# Editing an antibody against a Tat pathway signal protein

The target is a Tat pathway signal protein from Rhodospirillales, or possibly one domain of it.

Target sequence: MFRRFAIRHAALAAVAACAVALPAAAQSSNPDFRLNNNSGQTVNEVYVSSSSDQNWGRDRLGQNVLPPGQSIVISLPAGQCVNDLRIVFANGRAQERRQVNTCNLTDINVQ

The site spans several strands, their neighbouring loops and the target's arginine-rich N-terminus. The binder is an antibody Fv, with its heavy and light chains each numbered sequentially.

Starting design: VH: EVQLVESGGGLVQPGGSLRLSCAASGLTFRKYWTSWVRQAPGKGLEWVSVFTGDGSTYNADSVKGRFTISRDNSKNTLYLQMNSLRAEDTAVYYCARDSGLLGMEVWGQGTTVTVSS VL: DIQMTQSPSSLSASVGDRVTITCRASQSIDSEYNWYQQKPGKAPKLLIYAESYLQSGVPSRFSGSGSGTDFTLTISSLQPEDFAIYYCQEYDYDDIVFTFGPGTKVDIK

Predicted complex (target, then binder):
């Protein structure tokens, strides 16, 4: 028994950020980040795509999983700063984060 | 080329057993959710069973206690053991893979099971 | 368990028509809804996932919307290849159960 975390409600964080005009290429153009699994659960699948793309693309873990406490570096095209993430756990739950500016961070923690 | 191929269907009497197989090529089952879905003649789709990413199994109420899903990741093959078959189990049985829990994106062509005397 | 209905059960339409199909769940639960197209003798094909997102390779004339217990598939301008049966499908995160709607048949007028 489990519930999908209410990712749609978590979009409230993007509301405050969206009120600020973001200058094109004013910050780092390096969208790469480390995804840290701090959830206590195994992560089975990781999807990261541009927020402008309707397609999730490939599972970034390939044939592997991301055990609790482990990390993976996610590489993205330079200048692709605003991205959506979907994390699928081994227990059948998933989390989404939308409209994440990964050029402004080095790490994303899955909790 | 990505393919799912079901096999093992056929004609069987009520109370009998069959084992269905679904072999994957061009994609992997390991860590992904894989399901059996059936369709009785002229009827809609009915989910039957799932093998989850962590290896747990879940069955629809209509088949609990009679059907057992399993998977052999080294052979990239999904199985459905069907026991105590009934006429209402007559259907085309599809296997499908779900990535991201975003729906069943890859389907086989199905294998037909007919349960009658 | 969740019971699903679809409305209408069948419809006849002409090429170019706007078609709307509704799916209703018997309860509002934390779940996701998908839409599938099935042509005679073929396996189902995923069209829409998570209520409103278009699967790769699906034409933009298809769209999905809805929330709570009511979900809608829309075909903005029906094409000859769209005559098929359409199923909604719900995934119940609590019980690990998948439920298909009964289907909506779209025929040529």
């Amino acid at each position: 028994m489990f519930r999908r975390f209410a990712i749609r409600h978590a979009a409230l964080a993007a509301v405050a950020a969206c009120a600020v005009a973001l200058p094109a290429a004013a910050q780092s153009s390096n969208p790469d980040f480390r995804l840290n699994n701090n959830s206590g659960q195994t992560v089975n699948e990781v999807y990261v795509s541009s927020s402008s793309d309707q397609n999730w693309g490939r599972d970034r873990l390939g044939q592997n999983v991301l055990p609790p406490g482990q990390s993976i570096v996610i590489s993205l095209p330079a200048g692709q700063c605003v991205n959506d993430l979907r994390i699928v756990f081994a227990n059948g739950r998933a989390q989404e984060r939308r409209q994440v500016n990964t050029c402004n961070l080095t790490d994303i923690n899955v909790q | 080329e990505v393919q799912l191929v079901e096999s093992g269907g056929g004609l069987v009497q009520p109370g009998g057993s069959l084992r269905l197989s679904c072999a994957a090529s061009g994609l992997t089952f390991r860590k992904y959710w894989t399901s059996w879905v059936r369709q009785a003649p002229g009827k809609g789709l009915e989910w039957v069973s799932v093998f989850t990413g962590d290896g747990s199994t879940y069955n629809a109420d209509s088949v609990k206690g009679r059907f057992t899903i399993s998977r052999d990741n080294s052979k990239n093959t999904l199985y459905l053991q069907m026991n105590s078959l009934r006429a209402e189990d007559t259907a085309v049985y599809y296997c499908a893979r779900d990535s991201g829990l975003l729906g069943m994106e890859v389907w086989g062509q199905g294998t037909t099971v007919t349960v009658s005397s | 368990d969740i019971q699903m209905t679809q409305s209408p059960s069948s419809l006849s339409a002409s090429v170019g028509d706007r078609v709307t199909i509704t799916c209703r769940a018997s309860q509002s639960i934390d779940s996701e809804y998908n839409w599938y197209q099935q042509k005679p003798g073929k396996a189902p094909k995923l069209l829409i996932y998570a209520e409103s997102y278009l699967q790769s390779g699906v034409p933009s004339r298809f769209s999905g919307s809805g929330s709570g217990t009511d979900f809608t598939l829309t075909i903005s301008s029906l094409q000859p290849e769209d005559f098929a049966i359409y199923y909604c499908q719900e995934y119940d995160y609590d019980d690990i159960v998948f439920t298909f709607g009964p289907g909506t048949k779209v025929d040529i007028k």

Every structure and binding outcome here is a computed prediction, and nothing has been measured. Each mutant is built on the running best, and its edits carry forward only if it takes over that role.

## 1. Heavy 28, 30 and 102

Which way does binding move with heavy threonine 28 to proline, arginine 30 to asparagine and leucine 102 to methionine? Downward, by prediction. The original residues touch target Gln63, Trp56 and Arg86, but the mutant cannot be placed reliably, so the cause is unclear.

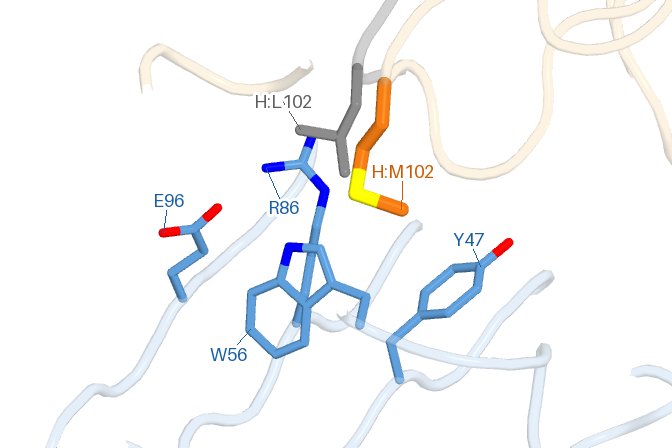
Heavy leucine 102 to methionine near target Trp56 and Arg86, with the old side chain gray, the new orange and the target blue. Only one of the repeated predictions is pictured each time, with dashes for its possible hydrogen bonds; the description keeps to bonds found in a majority of the models.

## 2. Heavy 53 and light 94

Is binding lower or higher after heavy glycine 53 to lysine and light aspartate 94 to leucine? It is predicted lower, with no dependable structure. Leucine cannot keep the salt bridge to target Arg3, and lysine may crowd target Asn44.

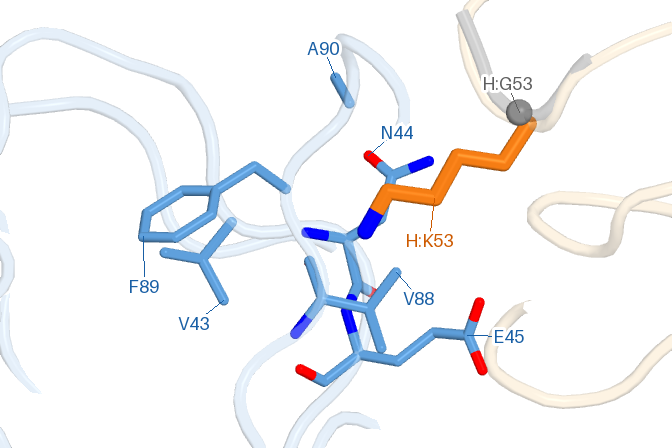
Heavy glycine 53 to lysine, laid onto the earlier pose near target Asn44 and Ala90.

## 3. Heavy 33 and 52, light 93

Would heavy tryptophan 33 to isoleucine and threonine 52 to phenylalanine, with light tyrosine 93 to serine, hurt the grip? No, predicted binding improves, making this the running best. Heavy Ile33 gives up tryptophan's packing on target Gly92, while heavy Phe52 now covers target Asn91 and Gly92. Light 93 stays marginal. A ring may suit this loop better from its new position, though no edit is isolated.

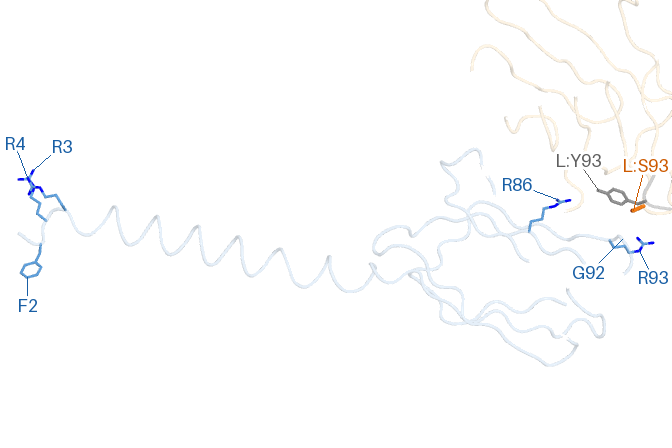
Light tyrosine 93 to serine near target Phe2 and Arg93.

## 4. Heavy 58 and light 96

In which direction do heavy tyrosine 58 to asparagine and light isoleucine 96 to serine send binding? Upward in the prediction, so both carry forward. Neither position holds the target before or after, leaving the gain unexplained.

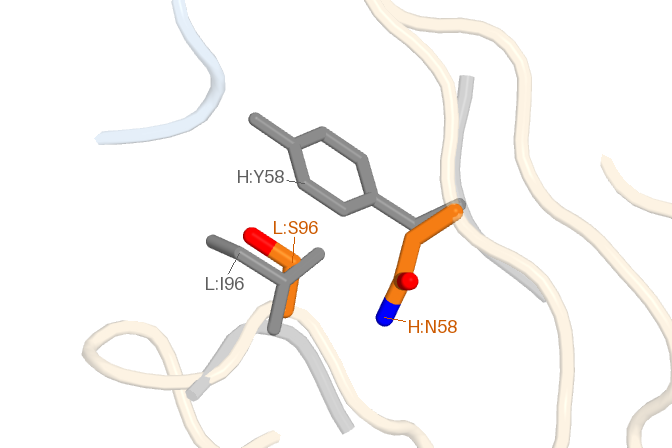
Heavy tyrosine 58 to asparagine and light isoleucine 96 to serine, with no target residue nearby.

## 5. Heavy 30, light 29 and 30

Does binding fall or rise after heavy arginine 30 to serine, with light isoleucine 29 to leucine and aspartate 30 to asparagine? It is predicted to fall. The short serine loses arginine's hydrogen bond to the target Gln63 backbone, a plausible cost. The two light positions have little contact to lose.

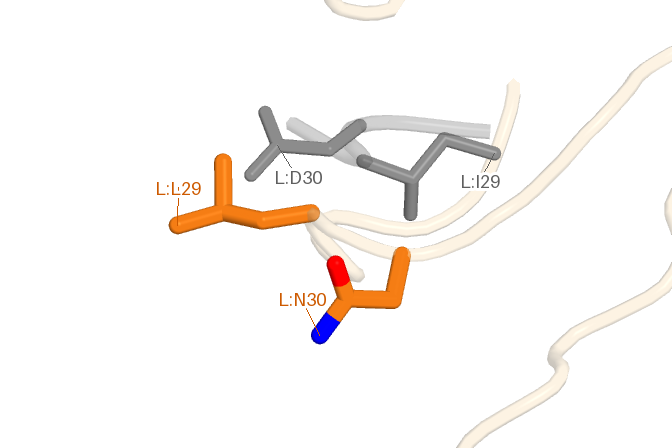
Light aspartate 30 to asparagine and isoleucine 29 to leucine, with the old binder laid onto the new pose.

## 6. Heavy 30 and light 92

Would heavy arginine 30 to serine with light aspartate 92 to glutamate loosen the hold? Yes, modelled binding weakens. Light Glu92 only grazes target Arg3 and Arg4, and the bond to target Gln63 disappears again. That repeated loss suggests heavy Arg30 matters, without proving it.

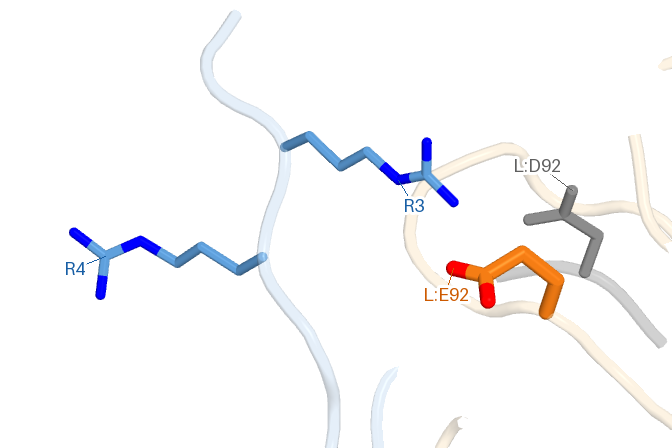
Light aspartate 92 to glutamate near target Arg3 and Arg4.

## 7. Heavy 33 and light 34

Where does binding go with heavy isoleucine 33 to phenylalanine and light asparagine 34 to isoleucine? Down, as computed. The ring adds packing on target Val88, Ala90 and Gly92, but the binder shifts and heavy Tyr32 loses its hydrogen bond to target Asp59. Extra bulk may cost more nearby than it gains locally.

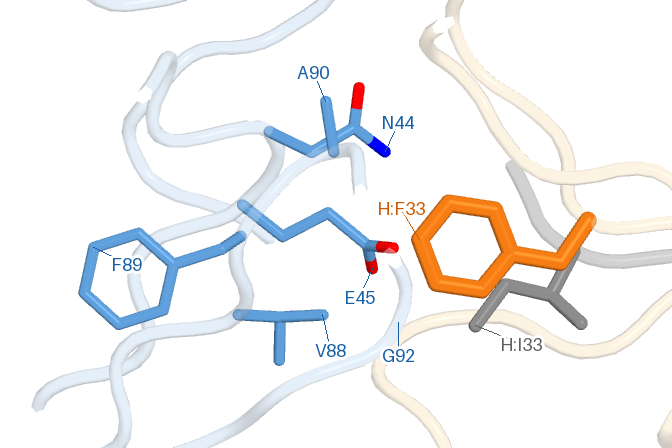
Heavy isoleucine 33 to phenylalanine near target Val88, Ala90 and Gly92.

## 8. Heavy 52 and 102

Is binding weaker or stronger after heavy phenylalanine 52 to leucine and leucine 102 to glycine? Far weaker, by prediction. Glycine has no side chain to lay against target Trp56 and Arg86, and heavy Leu52 merely brushes the loop the ring covered. Heavy Leu101 also loses its packing, suggesting the hydrophobic contacts depend on one another.

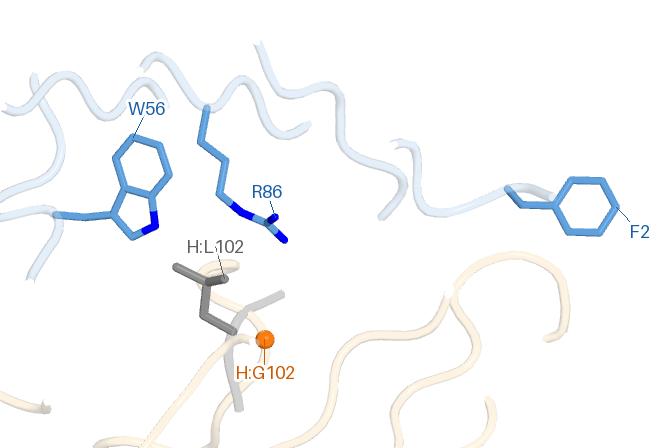
Heavy leucine 102 to glycine near target Trp56 and Arg86.

## 9. Heavy 32, 99 and 103

Would heavy tyrosine 32 to arginine, serine 99 to valine and glycine 103 to aspartate harm binding? Yes, severely in the prediction, and no trustworthy pose emerges. Heavy Tyr32 rests on target Glu45 and hydrogen-bonds to target Asp59. Arginine's charge suits those acids, but its shape may not, and the other edits could also be responsible.

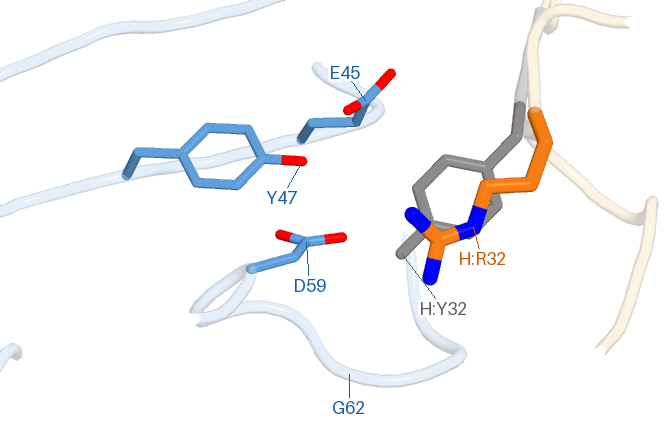
Heavy tyrosine 32 to arginine, laid onto the earlier pose near target Glu45 and Asp59.

## 10. Heavy 31 and 33

How does binding respond to heavy lysine 31 to arginine and isoleucine 33 to leucine? It is predicted to drop steeply. Arginine keeps the salt bridge to target Asp59 but loses lysine's hydrogen bond to the target Asn44 backbone. Heavy Leu33 makes no lasting contact, and heavy Gly53 loses its backbone bond to target Ala90. Lysine's compact tip may fit where arginine's broad one cannot.

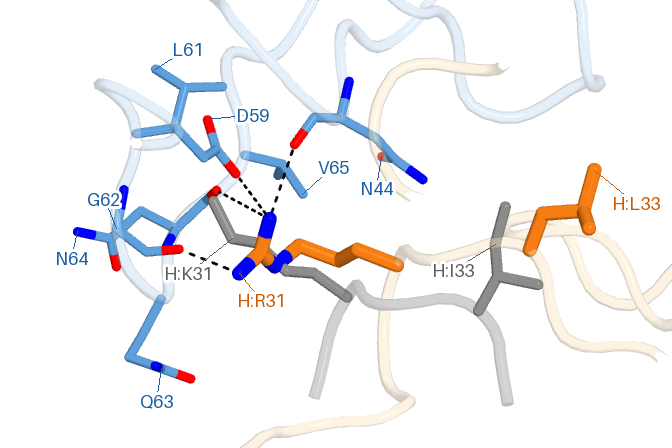
Heavy lysine 31 to arginine and isoleucine 33 to leucine, with target Asn44, Asp59 and Asn64.

## 11. Heavy 54, light 91 and 94

Is binding lower or higher after heavy aspartate 54 to isoleucine, with light tyrosine 91 to isoleucine and aspartate 94 to tyrosine? Far lower as computed, with the placement uncertain. The light edits remove groups that bond to the target Gly92 backbone and pair with target Arg93. The heavy edit may also disturb packing on target Ala90 and Asn91.

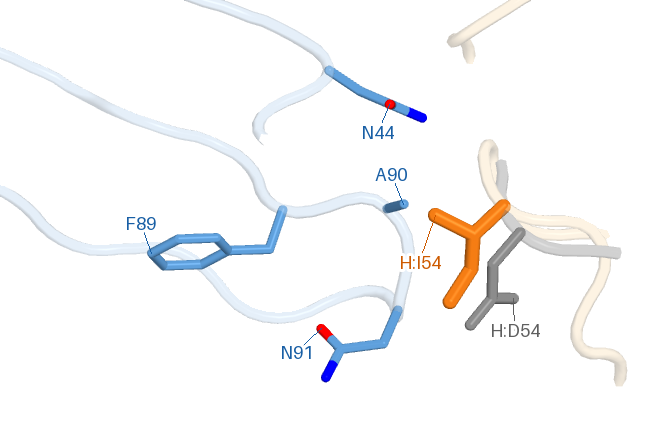
Heavy aspartate 54 to isoleucine, laid onto the earlier pose near target Ala90 and Asn91.

## 12. Heavy 102, light 49 and 98

Would heavy leucine 102 to isoleucine, with light tyrosine 49 to lysine and phenylalanine 98 to tyrosine, hurt the grip? Yes, it is expected to weaken. Heavy Ile102 keeps leucine's partners, and light 98 stays out of contact. Light Lys49 loses tyrosine's hold on target Gln54 and Trp56, which may matter when nothing replaces it.

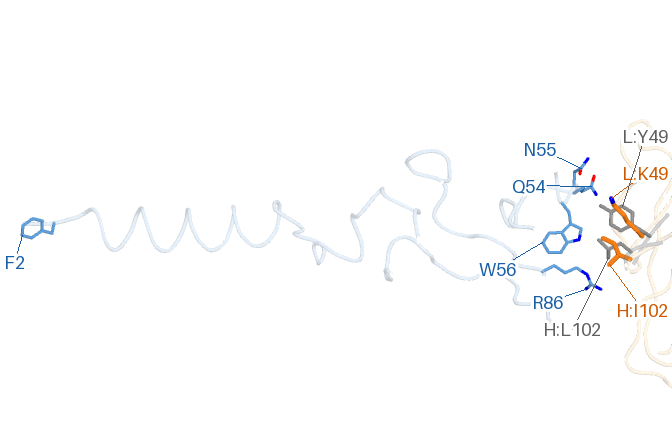
Heavy leucine 102 to isoleucine and light tyrosine 49 to lysine near target Gln54, Trp56 and Arg86.

## 13. Light 49 and 53

Which way does binding move with light tyrosine 49 to methionine and tyrosine 53 to arginine? Upward by prediction, giving a new running best. Light Met49 lets go of target Gln54 and Trp56, but light Arg53 lies against both. It trades tyrosine's hydrogen bond to target Arg98 for a salt bridge to target Asp84, plus bonds to target Ser49 and the Asp53 and Asn55 backbones. This network probably outweighs having two arginines close together.

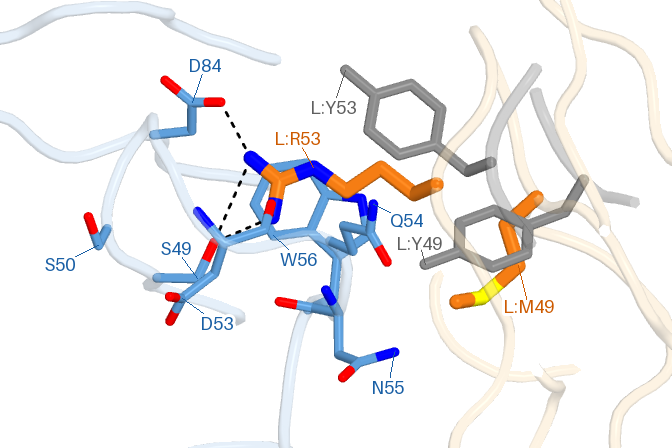
Light tyrosine 53 to arginine and tyrosine 49 to methionine near target Ser49, Trp56 and Asp84.

## 14. Heavy 54, 100 and 102

Does binding fall or rise after heavy aspartate 54 to isoleucine, glycine 100 to aspartate and leucine 102 to aspartate? Predicted binding plunges, leaving no reliable structure. The heavy Gly100 backbone bonds to target Glu45, Tyr47 and Arg86, so an acid there may crowd the site or repel that glutamate. Aspartate is also an unlikely substitute for leucine against target Trp56.

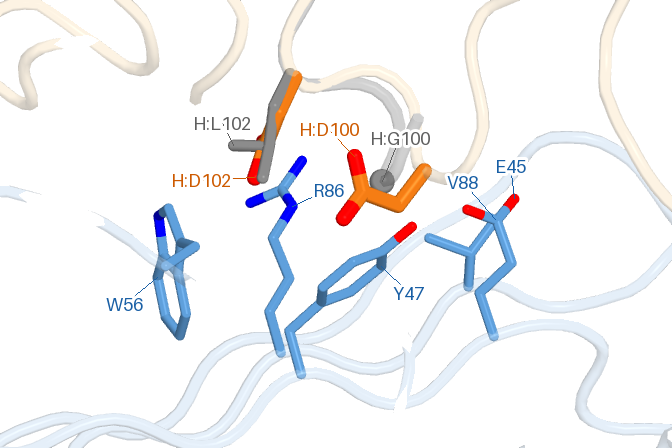
Heavy glycine 100 and leucine 102 to aspartate, laid onto the earlier pose near target Glu45, Trp56 and Arg86.

## 15. Light 27 and 90

Would light glutamine 27 to glutamate and glutamate 90 to valine loosen the hold? No, predicted binding holds steady, and the running best stays. The pose shifts, but neither position engages the target before or after.

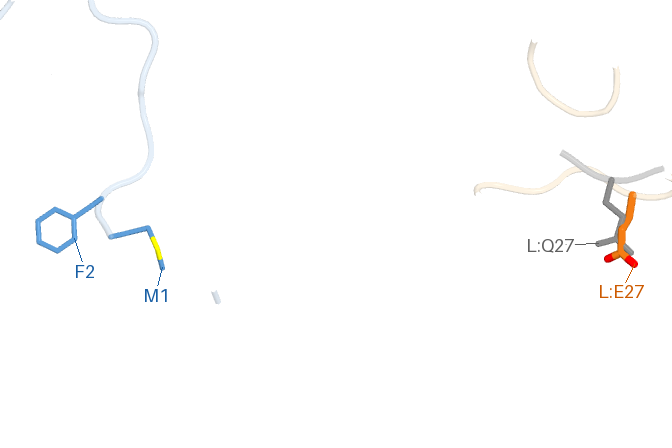
Light glutamine 27 to glutamate with target Met1 and Phe2.

## 16. Light 30 and 53

Where does binding go with light aspartate 30 to serine and arginine 53 to glutamate? Down, as modelled. Light Ser30 gains contact with target Phe5, and light Glu53 bonds to target Trp56 and Arg98. These apparently cannot replace arginine's network, including its salt bridge to target Asp84.

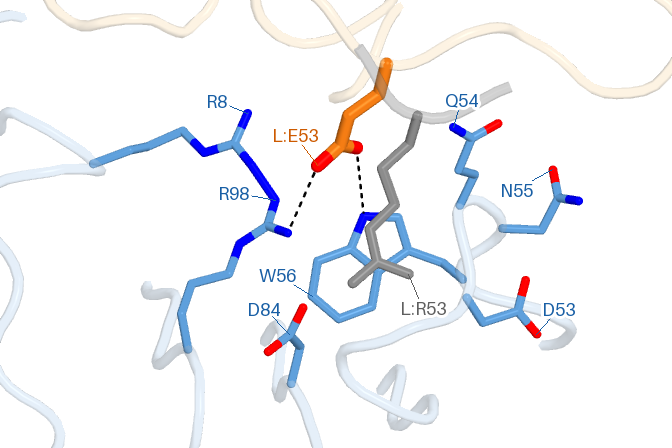
Light arginine 53 to glutamate near target Trp56, Asp84 and Arg98.

## 17. Heavy 101 and light 56

Is binding weaker or stronger after heavy leucine 101 to methionine and light serine 56 to alanine? Weaker, by prediction. Leucine nestles against target Val88, Gly92, Arg93 and Ala94, while methionine keeps only the glycine among these. Light 56 skims target Asn55 either way, so losing leucine's branched shape is the likelier cause.

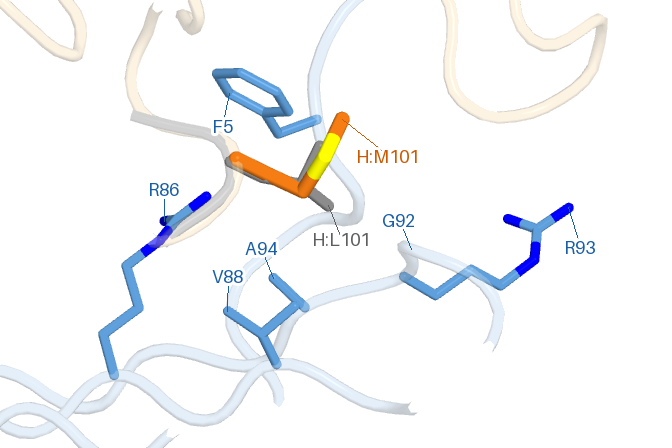
Heavy leucine 101 to methionine near target Val88, Gly92 and Ala94.

## 18. Heavy 28 and 52, light 54

Would heavy threonine 28 to glutamate and phenylalanine 52 to methionine, with light leucine 54 to isoleucine, harm binding? No, it is predicted to stay about level, and the edits are not kept. Heavy Glu28 settles against target Gln63. Heavy Met52 still covers target Gly92 and light Ile54 retains the backbone bond to target Gln54, which may explain the tolerance.

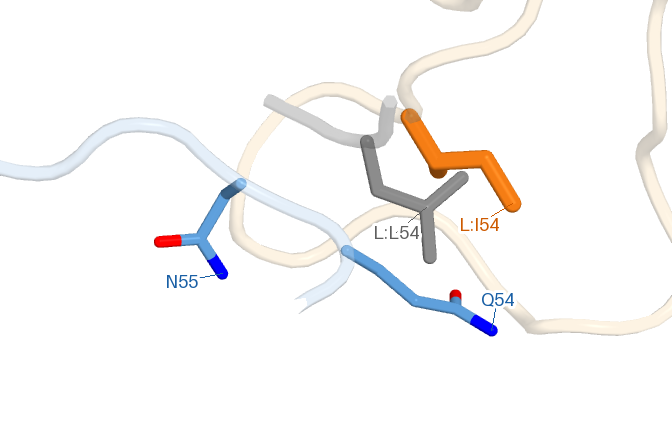
Light leucine 54 to isoleucine near target Gln54 and Asn55.

## What this target wants

The overall best is mutant 13, predicted to bind far better than the start, with a confidently modelled interface. It carries heavy Ile33, Phe52 and Asn58, and light Met49, Arg53, Ser93 and Ser96.

Final design: VH: EVQLVESGGGLVQPGGSLRLSCAASGLTFRKYITSWVRQAPGKGLEWVSVFFGDGSTNNADSVKGRFTISRDNSKNTLYLQMNSLRAEDTAVYYCARDSGLLGMEVWGQGTTVTVSS VL: DIQMTQSPSSLSASVGDRVTITCRASQSIDSEYNWYQQKPGKAPKLLIMAESRLQSGVPSRFSGSGSGTDFTLTISSLQPEDFAIYYCQEYDSDDSVFTFGPGTKVDIK

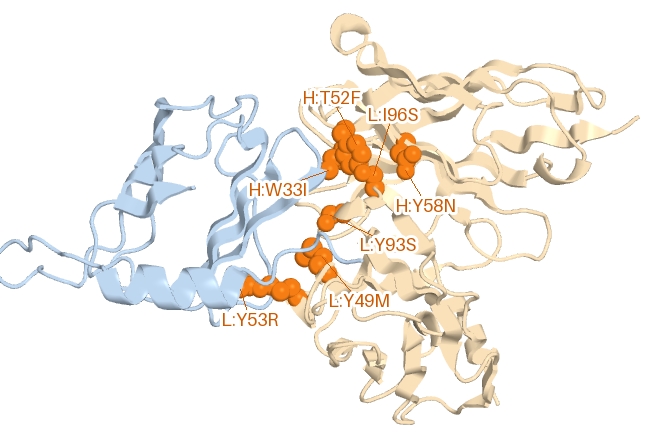
The final complex, with the target pale blue, the binder pale orange and the changed side chains as orange spheres.

The predictions favor a snug centre: glycine at heavy 100 for backbone bonds, and leucines at heavy 101 and 102 against target Val88 and Trp56. Over target Gly92, heavy 52 accepts phenylalanine or methionine, with isoleucine alongside at heavy 33.

Around that centre, they favor precise polar contacts. Heavy Lys31 and Tyr32 hold target Asp59, heavy Arg30 reaches target Gln63, and heavy Gly53 and Asp54 pair backbones with target Ala90. Light Arg53 links target Asp84 to the loop carrying target Trp56, and light Tyr91 bonds to the target Gly92 backbone. Acids at light 32, 51 and 94 meet the target's arginines.

The predictions disfavor adding charge to the heavy 100–103 stretch, a bulky ring at heavy 33 and an acid at light 53. Even conservative swaps at heavy 31, 101 and 102 appear only in mutants predicted to bind less well. Because every mutant combines edits, these preferences remain inferences.